# Substitutions in a minibinder against a Trueperella DUF4913 protein

The target is a DUF4913 domain-containing protein from Trueperella, possibly just one domain of it. Its largely helical site includes aromatic residues and an aliphatic patch, with charged side chains nearby.

Target sequence: MTQPTPESEEAPQQPELFYANVYDWVEEYLVYFYKRPVVPSRVVWCPQWWKHIEAVVRLEALWRAWEAMRKQDPMTGLAKWMIELCDPTMDRLLDPDGTFKGCTDKHHKARPAGDLHLPFDRAPESAREDSLL

The binder has 70 residues and meets the site with two helices.

Starting design: GEEELEEWELEAFRDRLADNIAETSDALEDMREGGDDDEEEIRRLERFLGILMMFYFMAEEELRRRRRRQ

Folding the sequences together gives this model.
């Protein structure tokens, strides 16, 4: 049995996540921190937010930025995060025509099949070879 | 973005934390006095309150540091 793990000068002593995942972070931090009245014509939030892929991706990024910025700049990182990342992200998510459209503060409404993704045609090889710059 | 926050922006952030702390403290007091409470929700709010207080004191310490340099 090989002994010991070499002591590395790179061994971090403090970088731990406060939360194990984005789901814990939303449930224990975000929903209490970001108090905004839900008014159906202006602010829409889904209690089953994890059923919305866009919300999961956006909130994962927001949570990871929260973890990184609070560690990298303990005194002001969270203030920057709130102003530069949280507010714009939440404005986008809470938009009545955004990813939570059709949901209420009580239940999730599944999207119609025609709204599952943006439509696209495959780009031809000629377009893929042209660099705009 | 690597611009330093203005003092008024940091003050606004600290003040928002103070409001959240006060609201959370009041909610906990009401739940403890009411007796009909969700113990898991109390624990969640207590953890949240602890996090808010930590960040509040960090923001407050930075504001004090800036004022000492003036």

All structures and binding effects described here are inferred by computation, not observed in experiments. Each mutant is made from, and compared with, the best design so far, called the working design. Substitutions always refer to the binder.

## R47A and F48E

In helix 2, Arg47 forms a salt bridge with target Glu28, and Phe48 rests against target Tyr29, Tyr32 and Phe33. What follows from R47A and F48E?

The pair is expected to hurt binding, and no reliable bound arrangement emerges. Losing the bridge while placing a carboxylate among aromatic rings is a likely cause.

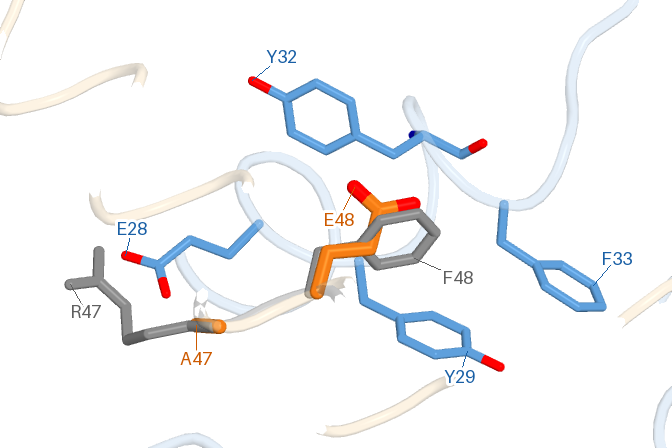
F48E and R47A overlaid on the earlier pose, with old side chains gray, new ones orange, and target Glu28, Tyr29, Tyr32 and Phe33 blue. Dashes in these pictures mark polar contacts in a single prediction; a bond that most other predictions lack is treated as absent in the text.

## I42R, F55D and A59L

Also in helix 2, Ile42 has no steady partner, Phe55 contacts target Trp66, Arg70 and Leu78, and Ala59 grazes target Met75. How do I42R, F55D and A59L fare?

They are expected to help and enter the working design. Asp55 forms a salt bridge with target Arg70 and still touches Leu78, while Arg42 and Leu59 add no contacts. The charge pair plausibly explains the gain, though it is not tested alone.

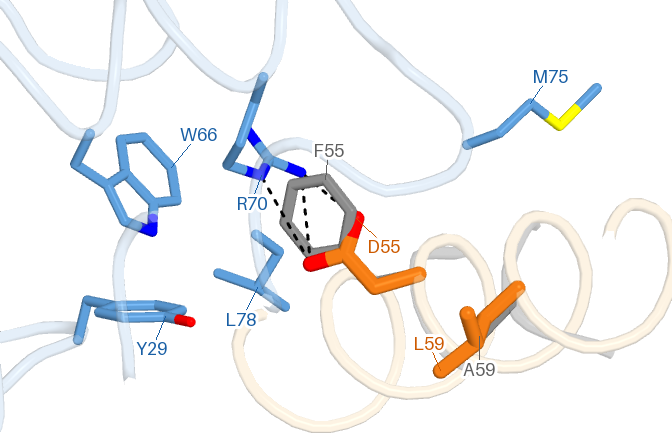
F55D and A59L near target Trp66, Arg70, Met75 and Leu78.

## F13L and M58L

Phe13 in helix 1 meets target Phe33, Leu78, Ala79 and Met82, while Met58 in helix 2 meets target Pro74 and Met75. What if both become leucine?

This is expected to help, and both substitutions carry forward. Leu13 retains only target Leu78 and Ala79, Leu58 keeps both partners, and binder Glu9 and Arg16 reach target Ile83 and Tyr34, respectively. Less bulk may let helix 1 settle differently.

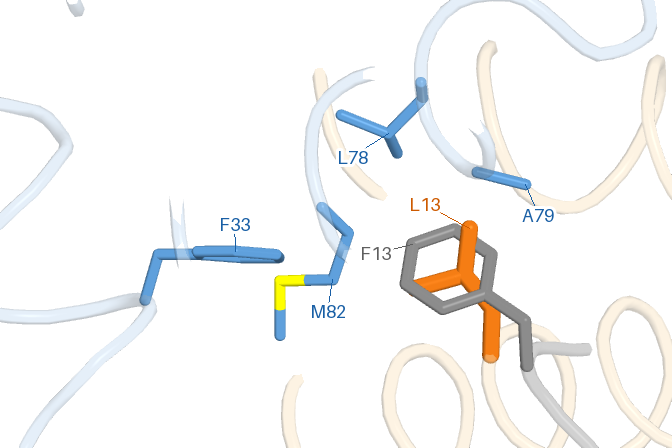
F13L beside target Phe33, Leu78, Ala79 and Met82.

## R47M and F48V

Arg47 now leans on target Phe18, and Phe48 still spans target Tyr29, Tyr32 and Phe33. What do R47M and F48V do?

Little change is expected, so the working design stands. Met47 keeps target Phe18, whereas Val48 reaches only Tyr32. New contacts, including a hydrogen bond from binder Asn20 to the target Phe33 backbone, may compensate for the missing ring.

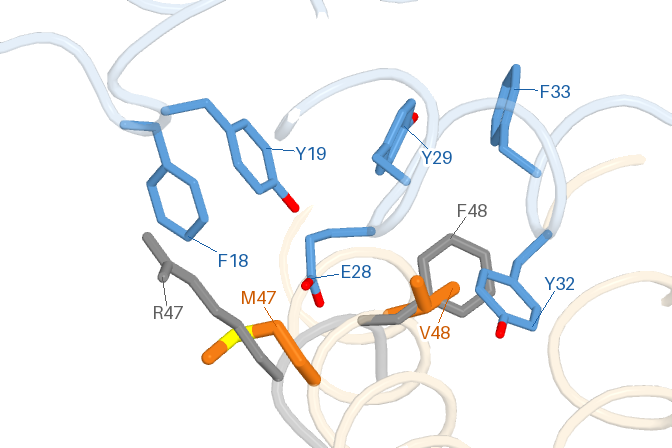
F48V and R47M near target Phe18, Tyr29, Tyr32 and Phe33.

## L10F and L58I

Leu10 in helix 1 touches target Thr76, and Leu58 touches target Pro74 and Met75. What is the effect of L10F with L58I?

The mutant is expected to hurt binding badly. Phe10 adds target Ala79, but Ile58 loses Pro74. The larger ring or isoleucine's branching near the backbone may fit poorly, though the contacts hardly explain so large a drop.

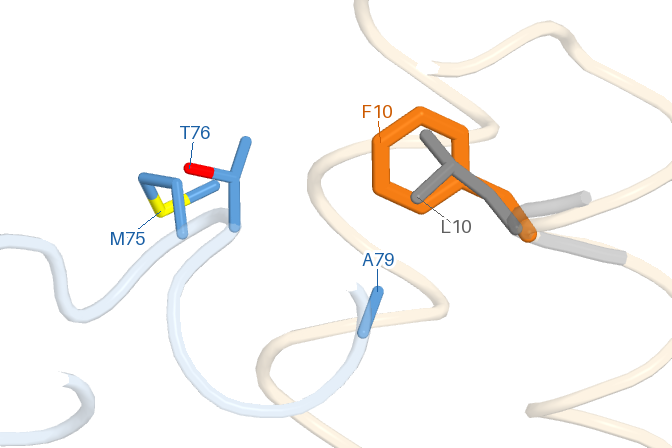
L10F beside target Met75, Thr76 and Ala79.

## L5Q, E9Q and L10K

Early in helix 1, Leu5 contacts target Ala79, Lys80 and Ile83, Glu9 contacts target Ile83, and Leu10 contacts target Thr76. How does the site receive L5Q, E9Q and L10K?

These are expected to hurt severely, and the binder cannot be placed with confidence. Trading two leucines for polar residues probably removes useful hydrophobic packing.

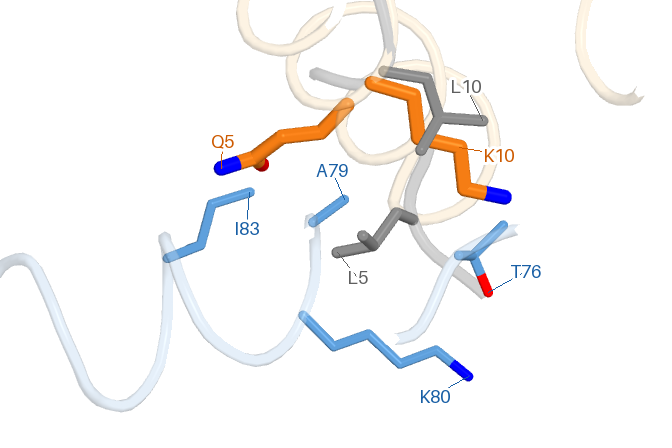
L5Q and L10K overlaid on the earlier pose, with target Thr76, Ala79, Lys80 and Ile83.

## E9M, L52A and L58M

Glu9 lies against target Ile83, Leu52 brushes target Phe33, and Leu58 covers target Pro74 and Met75. What comes of E9M, L52A and L58M?

Together they are expected to help greatly, and all are kept. Met9 spans target Lys80, Ile83 and Glu84, Ala52 has no steady partner, and Met58 touches target Met75. Binder Trp8 gains target Ile83 as Leu5 disengages. A flexible, uncharged chain at position 9 may suit this surface, but its share is unresolved.

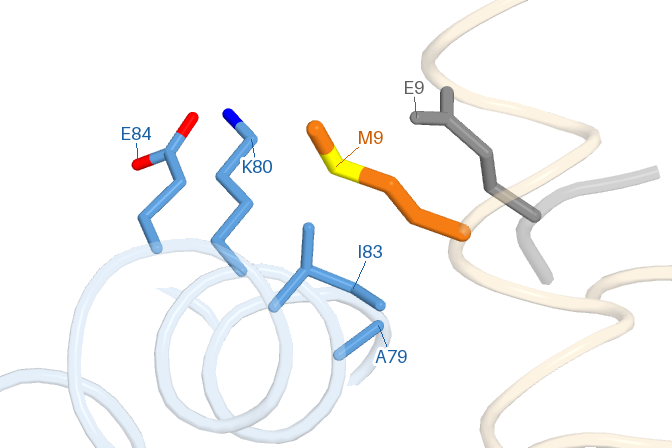
E9M beside target Ala79, Lys80, Ile83 and Glu84.

## L17R, E41Q and E62D

Leu17 sits on target Phe33, Glu41 hydrogen-bonds to target Tyr32, and Glu62 touches target Met75. What happens with L17R, E41Q and E62D?

The set is expected to hurt sharply, leaving no dependable model of the complex. Arginine's charge beside a hydrophobic patch is one plausible cause.

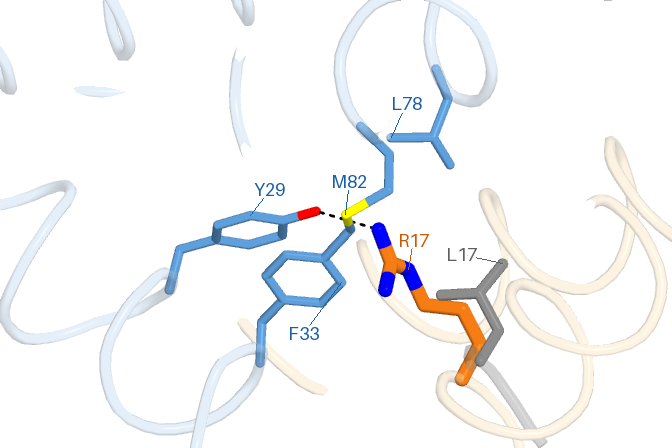
L17R near target Tyr29, Phe33, Leu78 and Met82.

## M9E, N20M and D55K

Met9 contacts target Lys80, Ile83 and Glu84, Asn20 hydrogen-bonds to the target Phe33 backbone, and Asp55 pairs with target Arg70. Where do M9E, N20M and D55K lead?

They are expected to hurt greatly. Glu9 keeps only target Ile83, and Met20 loses the hydrogen bond. Lys55 bonds to the backbone of target Pro74 and Met75, which apparently cannot offset these losses and the broken salt bridge.

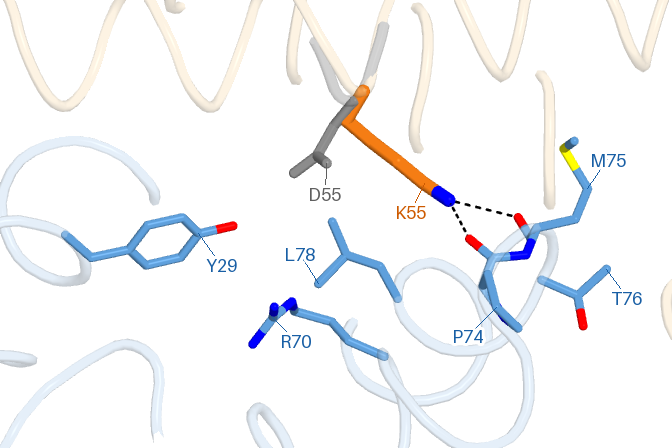
D55K near target Arg70, Pro74, Met75 and Leu78.

## A12E and R66V

Ala12 in helix 1 only skims target Met82 and Ile83, as Arg66 in helix 2 does target Thr76. Do A12E and R66V matter?

The pair is expected to help and joins the working design. Glu12 rests on target Ile83, Val66 has no steady contact, and binder Glu6 gains a hydrogen bond to target Thr76. Glutamate's longer reach or a small shift of the binder may be responsible.

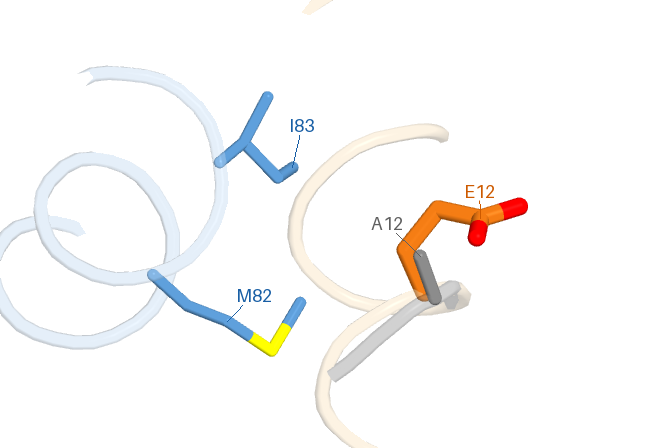
A12E beside target Met82 and Ile83.

## M9L, E23P and E62K

Met9 contacts target Lys80 and Ile83, Glu23 grazes target Lys35, and Glu62 touches target Met75. How do M9L, E23P and E62K perform?

This combination is expected to hurt badly. Those contacts persist, and Lys62 even adds a salt bridge to target Asp73, so they do not explain the result. Proline may distort helix 1.

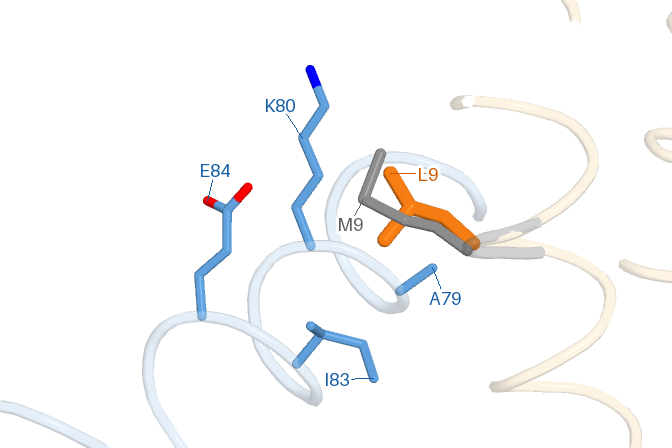
M9L beside target Ala79, Lys80, Ile83 and Glu84.

## E6H, L13I and R44F

Glu6 hydrogen-bonds to target Thr76, Leu13 nestles among target Phe33, Leu78, Ala79 and Met82, and Arg44 touches target Glu28 and hydrogen-bonds to Tyr32. What do E6H, L13I and R44F bring?

They are expected to hurt a great deal. Both hydrogen bonds vanish, and Ile13 trades target Phe33 and Leu78 for Ile83. Lost polar contacts and altered shape could both contribute.

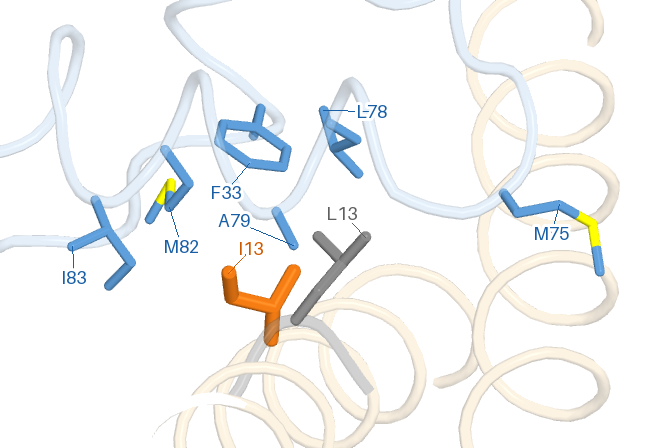
L13I among target Phe33, Leu78, Ala79, Met82 and Ile83.

## E6I, R47E and F48E

Glu6 bonds to target Thr76, Arg47 pairs with target Glu28, and Phe48 meets target Tyr29, Tyr32 and Phe33. What about E6I, R47E and F48E?

The trio is expected to hurt severely, and no trustworthy placement is found. Glu47 probably repels target Glu28, while Glu48 again offers a charge to aromatic rings.

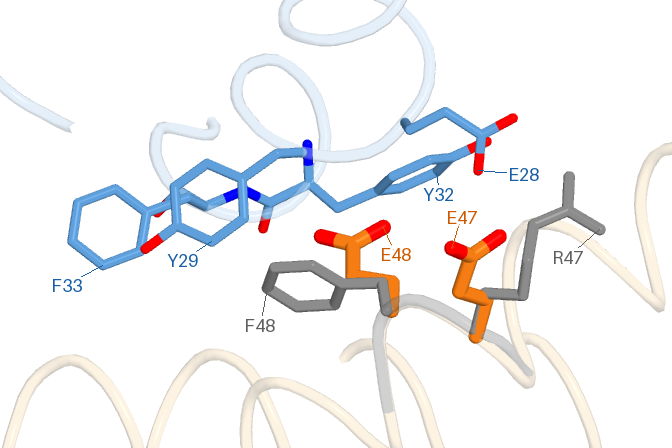
F48E and R47E overlaid on the earlier pose, with target Glu28, Tyr29, Tyr32 and Phe33.

## E41Y, R44M and D55S

Glu41 and Arg44 both hydrogen-bond to target Tyr32, and Asp55 bridges to target Arg70. What results from E41Y, R44M and D55S?

These substitutions are expected to hurt greatly. Tyr41 still touches target Tyr32 and Met44 target Glu28, while Ser55 merely brushes target Leu78. Packing seemingly cannot replace the lost hydrogen bonds and salt bridge.

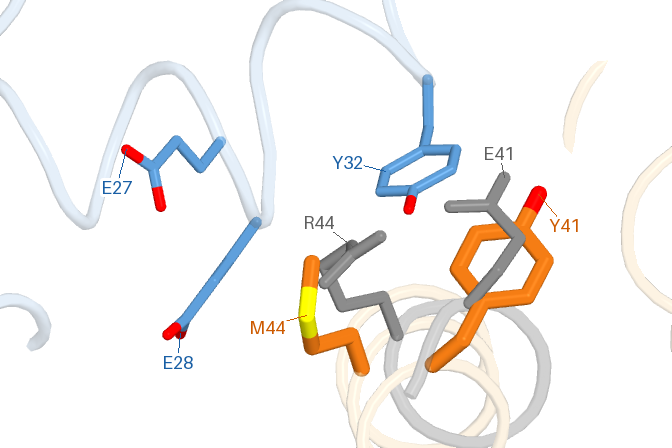
R44M and E41Y near target Glu27, Glu28 and Tyr32.

## W8R, I51L and A52L

Trp8 lies on target Ile83, Ile51 contacts target Phe18 and Tyr29, and Ala52 has no steady partner. How do W8R, I51L and A52L turn out?

The mutant is expected to hurt binding badly. Leu51 adds target Trp66, but neither Arg8 nor Leu52 holds a contact, and binder Glu12 sits near the like-charged target Asp87. Lost tryptophan packing and repulsion may both matter.

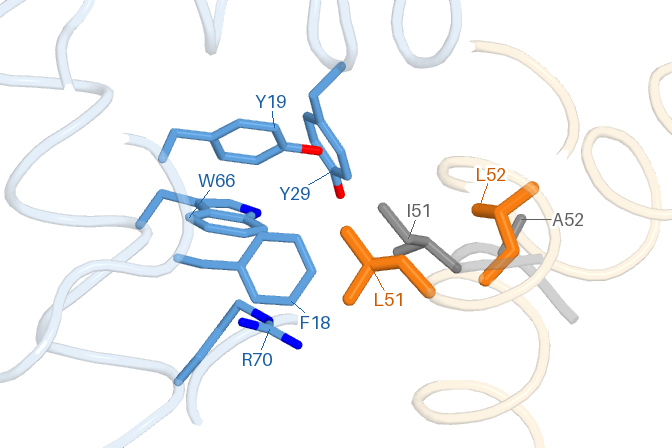
I51L and A52L near target Phe18, Tyr29 and Trp66.

## E41K and I51L

Glu41 hydrogen-bonds to target Tyr32, and Ile51 touches target Phe18 and Tyr29. What if I51L comes with E41K instead?

Predicted binding stays about the same, and the working design is retained. Lys41 leaves the target, while Leu51 again adds target Trp66. Unless these effects cancel, the Glu41 bond is dispensable and the previous mutant's loss probably involves W8R or A52L.

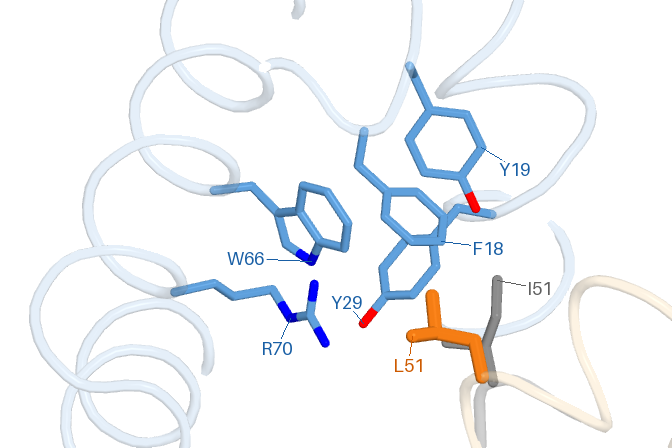
I51L near target Phe18, Tyr19, Tyr29 and Trp66.

## L17M and D55W

Leu17 contacts target Phe33, while Asp55 pairs with target Arg70 and touches Met75 and Leu78. What do L17M and D55W change?

They are expected to hurt sharply. Met17 keeps its partner, and Trp55 lies against target Arg70 and Leu78 with no salt bridge. Bulk appears a poor replacement for complementary charge.

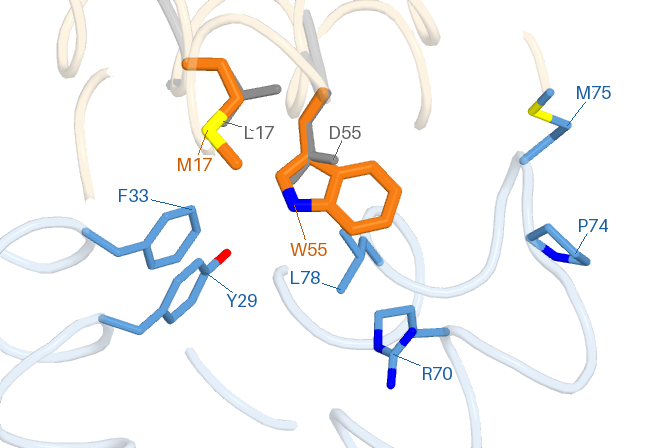
D55W and L17M near target Phe33, Arg70, Met75 and Leu78.

## M9H and E23L

Met9 rests on target Lys80 and Ile83, and Glu23 scarcely reaches target Lys35. How does binding respond to M9H and E23L?

The pair is expected to hurt greatly. His9 swaps target Lys80 for Ala79, Leu23 settles on target Lys35, and binder Glu6 loses its hydrogen bond. A rigid, polar ring may fit less well than methionine.

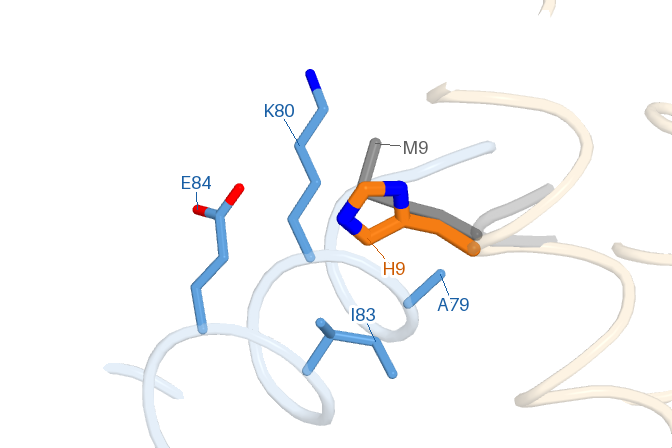
M9H beside target Ala79, Lys80, Ile83 and Glu84.

## L45V and M58F

In helix 2, Leu45 contacts target Tyr32 and Met58 contacts target Met75. What follows from L45V and M58F?

This is expected to hurt. Val45 keeps its partner and Phe58 adds target Pro74, but binder Glu6 and Glu41 lose their hydrogen bonds. The changed sizes may nudge the helices out of position.

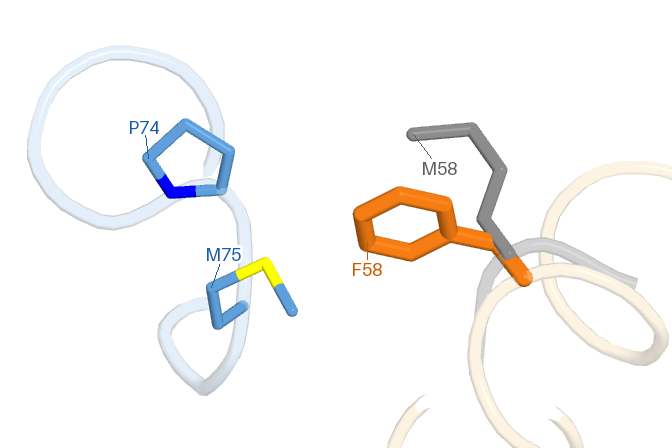
M58F beside target Pro74 and Met75.

## The final design and what the target wants

The best design overall is the one completed by A12E and R66V. It also carries E9M, F13L, I42R, L52A, F55D and A59L, with position 58 back at methionine. Its interface is confidently modelled, and it is predicted to bind far better than the start.

Final design: GEEELEEWMLEELRDRLADNIAETSDALEDMREGGDDDEEERRRLERFLGIAMMDYFMLEEELRRVRRRQ

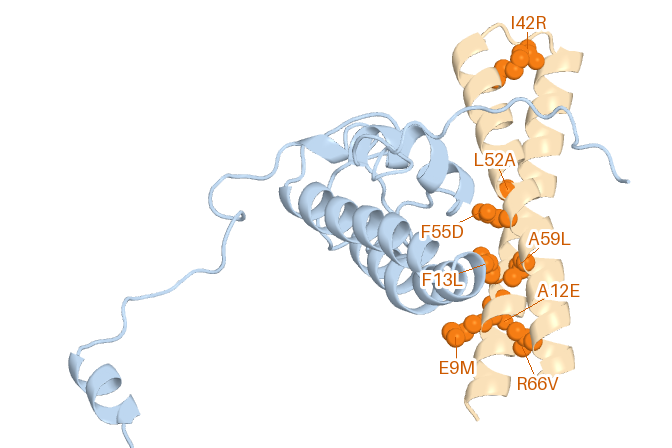
The final complex, with the target pale blue, the binder pale orange and side chains that differ from the start as orange spheres.

Because substitutions come in groups, preferences at single positions are inferences. On helix 1, the predictions favor hydrophobic side chains: Trp8 and flexible Met9 at target Ile83, Leu10 at target Met75, Leu13 among target Phe33, Leu78, Ala79 and Met82, and Leu17 at target Phe33. Around them, Glu12 adds packing, Glu6 and Asn20 supply hydrogen bonds, and Arg16 pairs with target Asp87.

On helix 2, they favor nonpolar residues at 48 and 51 against the target's aromatic rings, aspartate at 55 opposite target Arg70, and methionine or leucine at 58 by target Met75. Binder Arg44 and Arg47 complement target Tyr32 and Glu28, though Arg47 appears replaceable by methionine.

The predictions disfavor mutants that put charge at 8, 10, 17 or 48, break the Asp55 salt bridge, or place proline within helix 1. Larger rings at 10, 55 and 58 also appear in poorer mutants, even when they add contacts.